Student: The target is the TIR-like domain of ThsB, a Thoeris protein from an unclassified Candidatus Margulisiibacteriota bacterium. The binder is a nanobody, and I have both sequences.
Target sequence: MKNKTLYCSYYYKHRSEYDNITKIYAGTGSLSIQNKDFCEDNPRKLLTQMQLEIQNYMNPADTLVMLIEDDTHNKGLAQFMINYAAQKDKEVVAIFLPGKALCKIPPALIDLNFKRYKKLSLIKYDDESIIDSLNGIYSWDD
Starting nanobody: QVQLQESGGGLVQAGGSLRLSCAASGSITNNDLVGWYRQAPGKQREFVAISFDENIQYAGSVKGRFTISRDNAKNTVYLQMNSLEPEDTAVYYCNVNRRFNNYWGQGTQVTVSA

In silico complex, binder last:
């Protein structure tokens, strides 16, 4: 019915979950980009460069889709993506991968929930929830 | 539209306990992010506890003393508060988030006297 351009943030080891999302949302516009490990090398220079690249990819996107796992809450670039998407009035869909013990919710998502950001969706990984969130369904399920 | 109503607040002496309840007018499932936040006079509202699916998370200042729980059959979220301290004095707010729907209660006052 309608197409969205999604920017998907995920670790490469979760490529199969990303591929499933693209199949679920047939007719989706441009999608990109596996997430890199943000804990490595010269953070001063690489962080600034990575932030600029992220902004360039996210700017045309309607929706940030982020696959959440055990370590996501510790990644500064994950927090940057979440906050940037909200600043640009984009939808933020956080998808929590199953089977992750002690998975903490990223602080930026908690903050957006506190600030009552209306375009925030936190879901667990299942096909129905993914479809509903990517289609922007806003009603309480009663 | 879902309405949330907190109850169970009040005045308690330091070291005491209270149990807060948050009744929702609609269904709550494990796919909903439910949580408690609090706001002391003159301070920003702060995170207290969140429950989402199997994830439970507490603010460091309340960990080990507070317990969030829910009864989805009764559409109710709870906050058990033990070993209360004067610093826990605040208005406590219930929150439920499902997808793009973010609902808040009106708050219940908790006052902990020395």
What is this protein, and where does the nanobody sit?

Tutor: Thoeris is a bacterial defence system against phages. Nothing here comes from the lab: the structures are modelled, and each effect is called from a structure prediction model's score for the interface. Residues are numbered sequentially along each chain, not by an antibody scheme.

The modelled site on the target has three parts. One is a greasy stretch: F96, I105, I110, L120, L122 and I123. Another is the tail, where Y138 and W140 sit beside the acidic D141 and D142. The third is a scatter of charge, with K104, R116, K119 and K124 on the basic side and D132 on the acidic side.

Student: Let's start with I50E+N102S. I50 is in CDR2 and N102 in CDR3. What happens?

Tutor: This mutant is a far poorer predicted binder than the starting design. I50 packs on the target's I105 and I110, and N102 hydrogen-bonds to N113. The model can't place the mutant dependably, so there are no new contacts to compare. A likely problem is E50, which would bring a negative charge to a greasy spot, but the pair doesn't separate the two mutations.

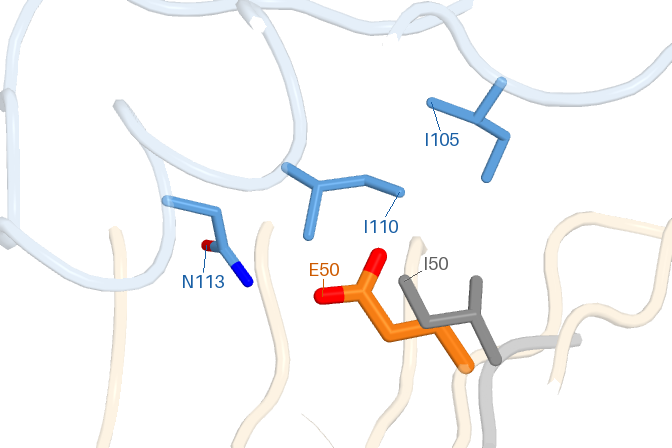
Close-up of I50E near the target's I105, I110 and N113, with the old side chain in gray, the new one in orange and the target in blue. Here and below, any dashes link polar atoms that lie close in one sampled model; only those that persist from model to model count as bonds in the text.

Student: The starting design is still the current lead, then. Next is S27G+N31K+F52Y+N101Y, spread over all three CDRs.

Tutor: It is predicted to bind far more weakly. In the lead, N31 packs on the target's K124, F52 packs on F96 and I123, and N101 hydrogen-bonds to the backbone of Y138, while S27 only grazes W140. No trustworthy pose comes back for the mutant. K31 would set one positive charge near another, K124, which may hurt, though four mutations at once leave the blame open.

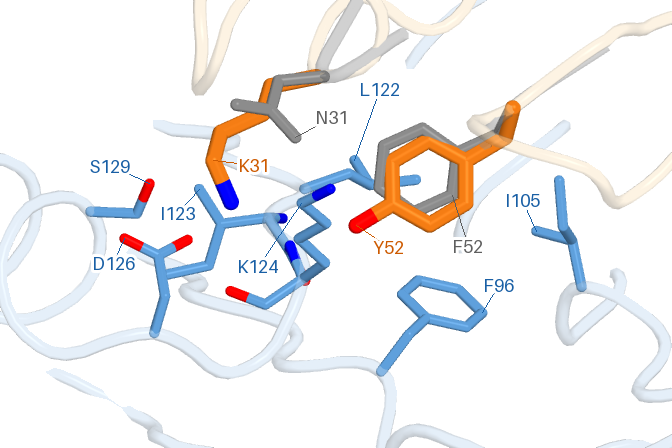
F52Y and N31K laid onto the earlier design's pose, near the target's F96, L122, I123 and K124.

Student: Now a single mutation in CDR3, N97→I. In the lead, N97 hydrogen-bonds to the target's N113.

Tutor: The mutant is predicted to bind worse. Its pose is too uncertain to say what I97 touches. Isoleucine branches close to the backbone, so it may simply fit poorly here, but that is a guess from its shape.

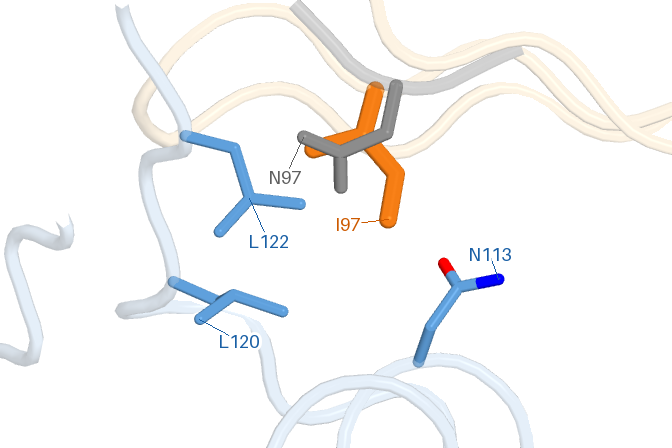
Close-up of N97I near the target's N113, L120 and L122.

Student: The lead hasn't changed, so R99 still has its salt bridge with the target's D132. What does R99N+N101M do?

Tutor: It is a better predicted binder and becomes the current lead. The salt bridge goes, and N99 hydrogen-bonds to the target's S133 instead. N101 gives up its bond to the backbone of Y138, while M101 packs on Y138 and W140. S27 also gains a hydrogen bond to D141. Greasy contact with two aromatic rings may outweigh the lost charge pair, but the two mutations are not tested apart.

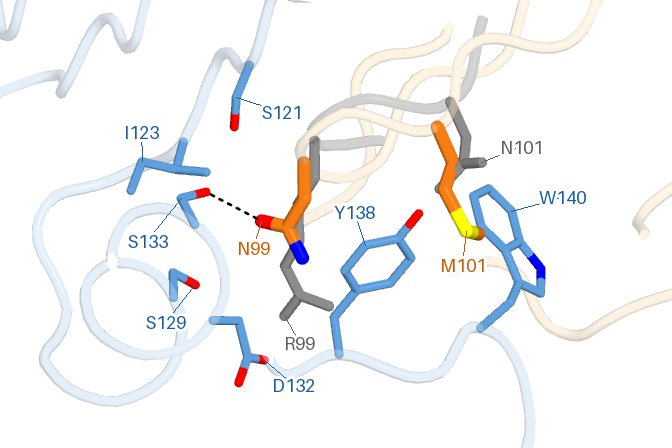
Close-up of R99N and N101M near the target's D132, S133, Y138 and W140.

Student: With N99 and M101 in place, take F52→W in CDR2. F52 packs on the target's F96, I123 and K124.

Tutor: This mutant is predicted to bind more weakly. W52 touches the same three residues, so the local contacts don't explain the drop. The losses are elsewhere: S27's bond to D141, R98's bond to the backbone of W140, and M101's packing on Y138. Perhaps the larger tryptophan shifts the nanobody slightly.

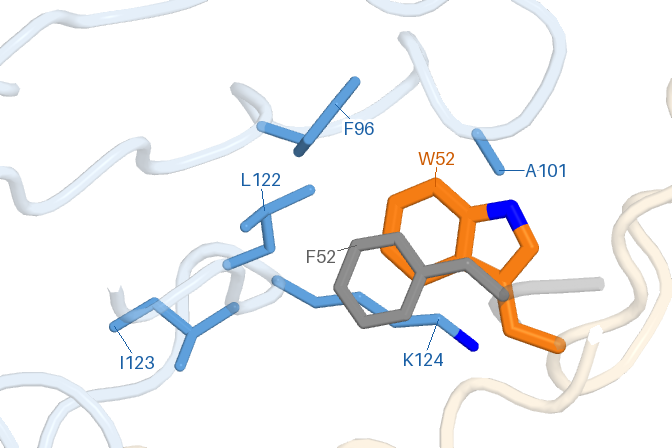
Close-up of F52W near the target's F96, L122, I123 and K124.

Student: F52 stays. N102→S was in the first mutant, and here it comes alone. In this lead, N102 makes only light contact with the target's N113, R116 and Y117.

Tutor: Alone, it is predicted to bind better, so S102 joins the lead. It touches even less, just the edge of N113, so the contacts don't account for the gain. A smaller side chain may be easier to fit here. The result also makes E50 the likelier culprit in the first mutant, although the background has changed since then.

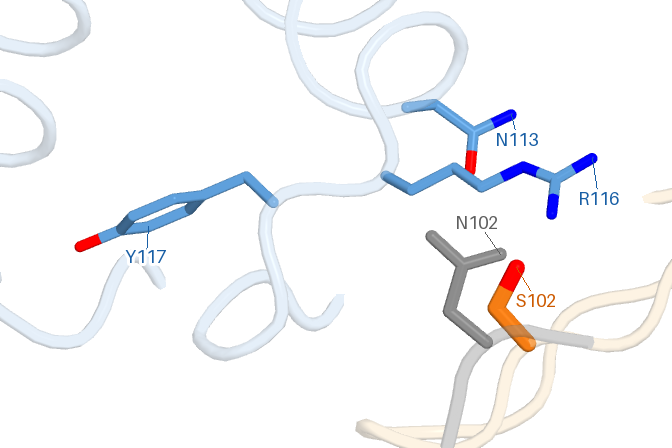
Close-up of N102S near the target's N113, R116 and Y117.

Student: Next is Q57M+R98V. Q57, in CDR2, packs on the target's K104 and I105 and hydrogen-bonds to the backbone of I105. R98, in CDR3, packs on W140 and bonds to its backbone.

Tutor: The mutant is a far poorer predicted binder, with no pose worth reading. Both replacements are greasy and can't form the side-chain hydrogen bonds that Q57 and R98 make, which may be the trouble. Which one costs more can't be told from this pair.

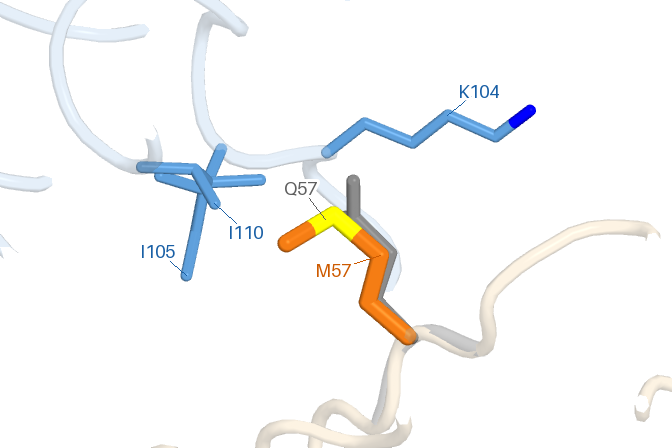
Q57M laid onto the earlier design's pose, near the target's K104, I105 and I110.

Student: Then F100→V, also in CDR3. F100 packs on the target's E91, V93, K119, L120, S121, S133 and Y138.

Tutor: It is predicted to bind far worse. The model has no firm placement for V100. Valine is still greasy but much smaller and has no ring, so it probably can't fill the space that F100 does.

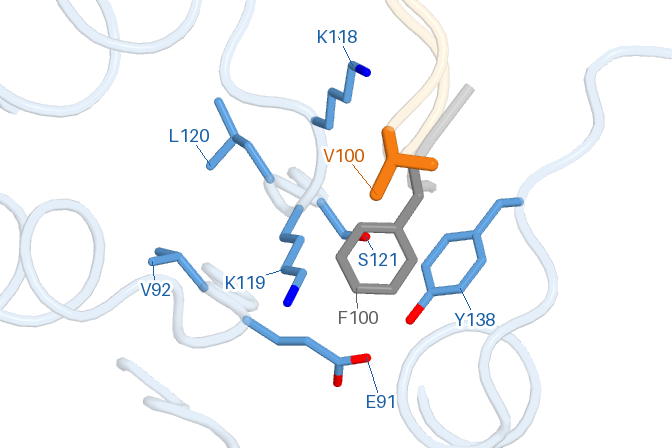
Close-up of F100V near the target's E91, K119, L120, S121 and Y138.

Student: R98 comes up again, this time alone, as R98→M.

Tutor: This mutant, too, is predicted to bind far more weakly, and its pose is unreliable. Methionine is long and flexible, but it has no charge and can't replace R98's hydrogen bond to the backbone of the target's W140. Polarity seems to matter here, and not only length.

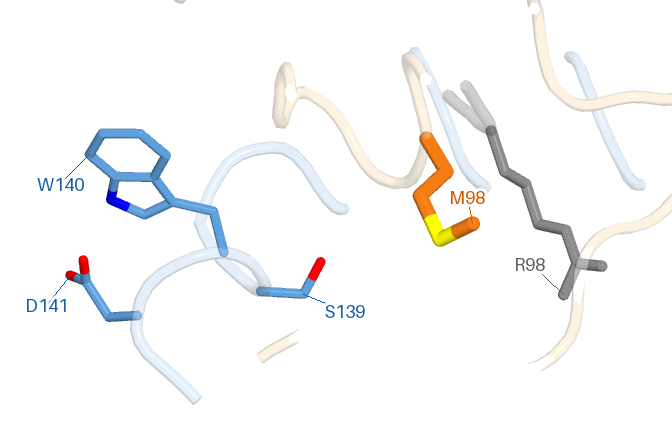
Close-up of R98M near the target's S139, W140 and D141.

Student: Let's move to CDR1 with G26R+D32L. G26 brushes the target's W140 and D141, and D32 packs on W140.

Tutor: The mutant is a far poorer predicted binder. R26 does pack on W140, and L32 keeps its packing there. However, N31 loses K124, and both R98 and M101 lose W140. Three side chains crowding one tryptophan may push others off it, but the two mutations can't be judged separately.

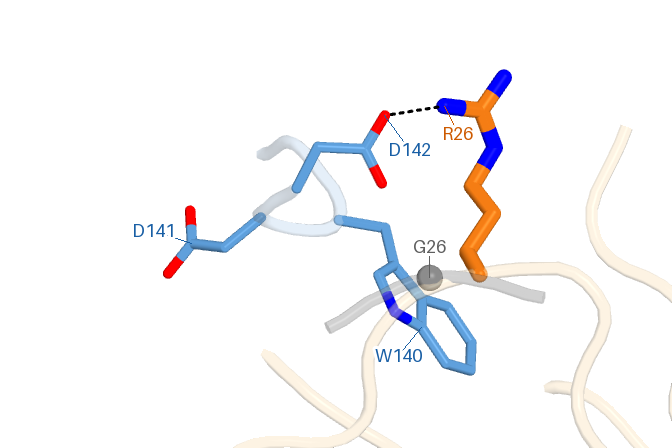
Close-up of G26R near the target's W140, D141 and D142.

Student: The lead still has G26 and D32. What about T29R+N97M? T29 has no steady contact, and N97 now only skims the target's N113 and W140.

Tutor: That mutant is predicted to bind more tightly and is the new current lead. R29 just reaches W140, while M97 packs on N113, L120 and L122. W104, a framework residue, also gains packing on N113. The likeliest source of the gain is M97, a flexible greasy chain against two leucines, though R29 came with it.

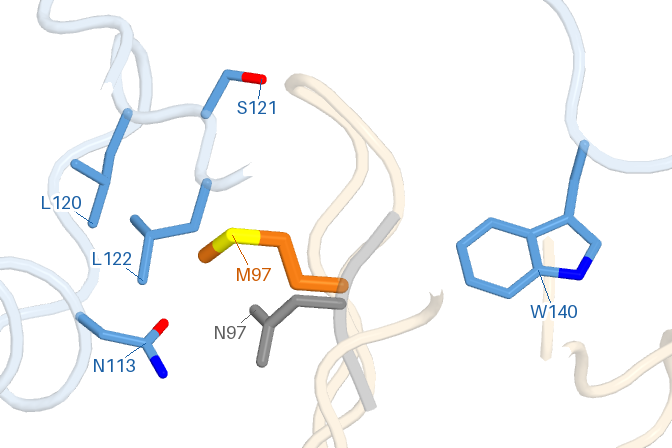
Close-up of N97M near the target's N113, L120, L122 and W140.

Student: F52→W returns in this new lead, where F52 also packs on the target's L122.

Tutor: It is again predicted to bind worse. W52 keeps F96, I123 and K124 but loses L122. As before, tryptophan's extra size seems not to suit this spot.

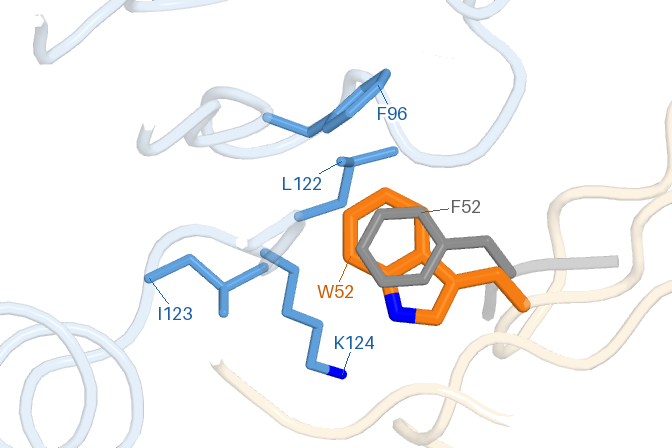
Close-up of F52W in the newer lead, near the target's F96, L122, I123 and K124.

Student: Now a set of four, G26S+S27D+D32R+S102D. S27 hydrogen-bonds to the target's D141 through its side chain, and its backbone bonds to W140 and D141.

Tutor: This is a far poorer predicted binder, even though R98 gains salt bridges with the target's D132 and D142. D27 keeps only the backbone bond to W140, and W104 no longer packs on N113 or F114. Placing D27 near the acidic D141 probably causes repulsion, but any of the four could contribute. New salt bridges clearly don't guarantee a better prediction.

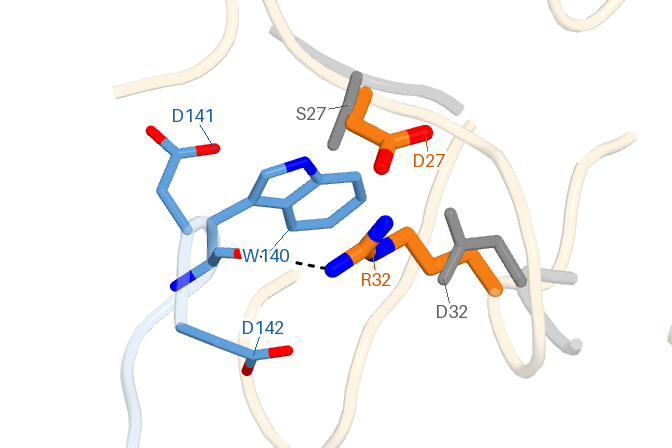
Close-up of S27D and D32R near the target's W140, D141 and D142.

Student: Next, F52W+R98K. Lysine keeps the positive charge at 98.

Tutor: The mutant is predicted to bind far more weakly, and no pose stands out as reliable. F52W has already scored worse twice by itself, so part of the loss may come from there. This pair can't show what K98 adds.

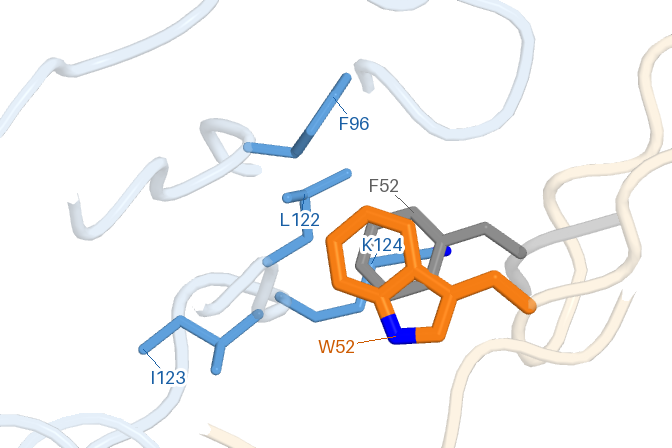
Close-up of F52W, from the mutant that also carries R98K, near the target's F96, L122, I123 and K124.

Student: Then R98→K alone should isolate it.

Tutor: Alone, it is still predicted to bind far worse. K98 packs on the target's W140 but loses the hydrogen bond to its backbone. S27 loses its bonds to D141, and D32 comes off W140. Charge alone is evidently not enough. Arginine's broader head group, with more ways to hydrogen-bond, may be what the site favors.

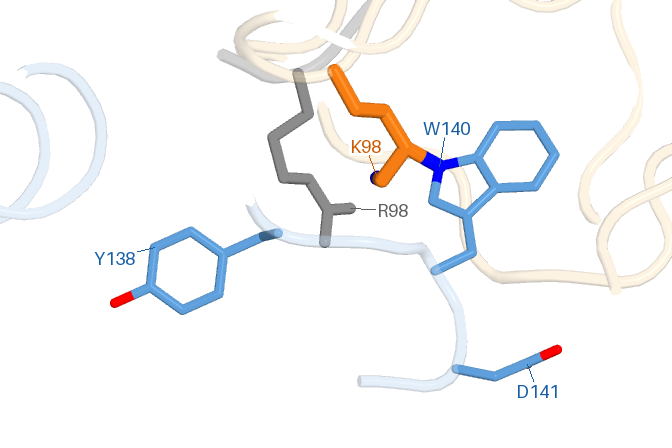
Close-up of R98K near the target's Y138, W140 and D141.

Student: And R98K+Y103A? Y103 is in CDR3 and packs on the target's W140.

Tutor: It is a far poorer predicted binder. K98 still packs on W140, A103 hardly reaches it, and S27 loses its hydrogen bonds to W140 and D141. Alanine has no ring to lay against the tryptophan, which probably doesn't help. But K98 does this much harm alone, so the cost of Y103A stays unknown.

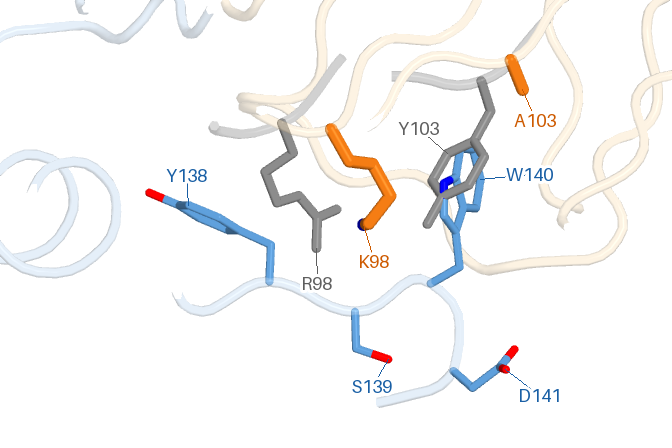
Close-up of R98K and Y103A near the target's Y138, S139, W140 and D141.

Student: R98 and Y103 remain. The next mutant is G26R+N31L+L33M+N55F. N55, in CDR2, hydrogen-bonds to the backbone of the target's C103, and L33 packs on L122.

Tutor: This one is predicted to bind better and becomes the current lead. R26 packs on W140, L31 packs on K124 and D126, and F55 trades its hydrogen bond for packing on C103 and I105. Against that, M33 touches L122 only lightly, and S27 loses its bonds to D141. Added greasy contact, especially from F55, may explain the gain, but the four mutations share the credit.

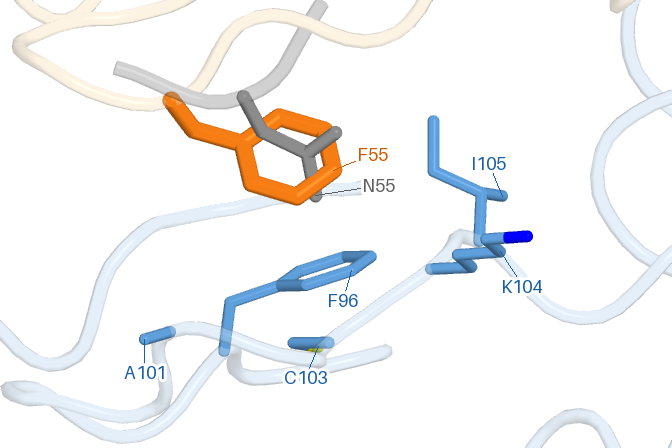
Close-up of N55F near the target's C103, K104 and I105.

Student: With those four in the lead, try I28T+R98K. I28 has no steady contact, and R98 packs on the target's W140 and bonds to the backbone of D141.

Tutor: The mutant is predicted to bind worse. K98 looks good on paper, with packing on W140, a hydrogen bond to its backbone and a salt bridge with D142. Yet L31 leaves K124 and D126 for W140, and D32 loses W140. Those shifts may matter, but the contacts don't fully explain the result.

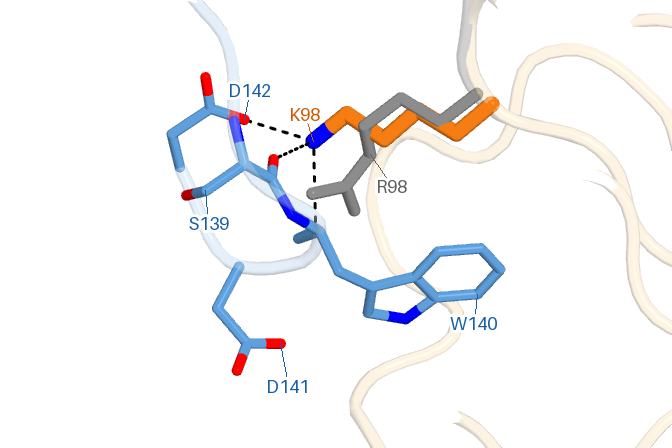
Close-up of R98K near the target's S139, W140, D141 and D142.

Student: So which design is the overall best?

Tutor: The one carrying G26R+N31L+L33M+N55F on top of the earlier gains. It is predicted to bind far better than the starting design, and its modelled interface is confident. Whether it really binds is unknown.
Final nanobody: QVQLQESGGGLVQAGGSLRLSCAASRSIRNLDMVGWYRQAPGKQREFVAISFDEFIQYAGSVKGRFTISRDNAKNTVYLQMNSLEPEDTAVYYCNVMRNFMSYWGQGTQVTVSA

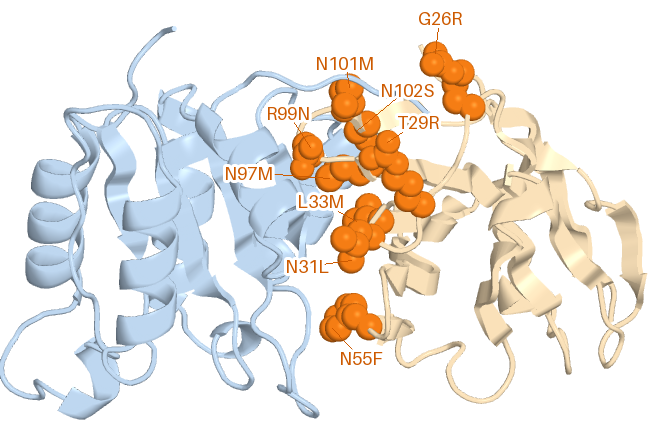
The whole final complex, with the target in pale blue, the nanobody in pale orange and the side chains that differ from the start as orange spheres.

Student: What does this target want from a binder?

Tutor: The predictions favor a greasy, well-fitted core. F100 is central, and cutting it to valine costs a great deal. Position 52 favors phenylalanine: tryptophan alone is worse in two backgrounds, and tyrosine failed only as part of a set. Position 50 favors a greasy residue against I105, and glutamate is the likely fault in the one pair that tried it. Position 97 seems to want a flexible greasy chain, since methionine came with a gain, alongside T29R, while isoleucine alone was worse.

Around the target's W140, keep R98. Methionine and lysine each fail alone, so neither length nor charge is enough. M101 and R26 also pack on W140 in the final model, but both arrived in groups. Y103 does too, and its own value was never isolated.

At the edges, small S102 is favored on its own evidence. N99, L31 and F55 look useful, with the credit shared. Q57 bonds to the backbone of I105 and is worth keeping, though its only replacement came together with R98V.

As for what to avoid, be wary of a negative charge against the greasy patch, an acid beside D141 and D142, or a lysine facing K124. The last two rest on grouped mutations, so treat them as cautions. And don't chase salt bridges for their own sake: losing one at R99 came with a gain, and adding them at position 98 didn't rescue a mutant.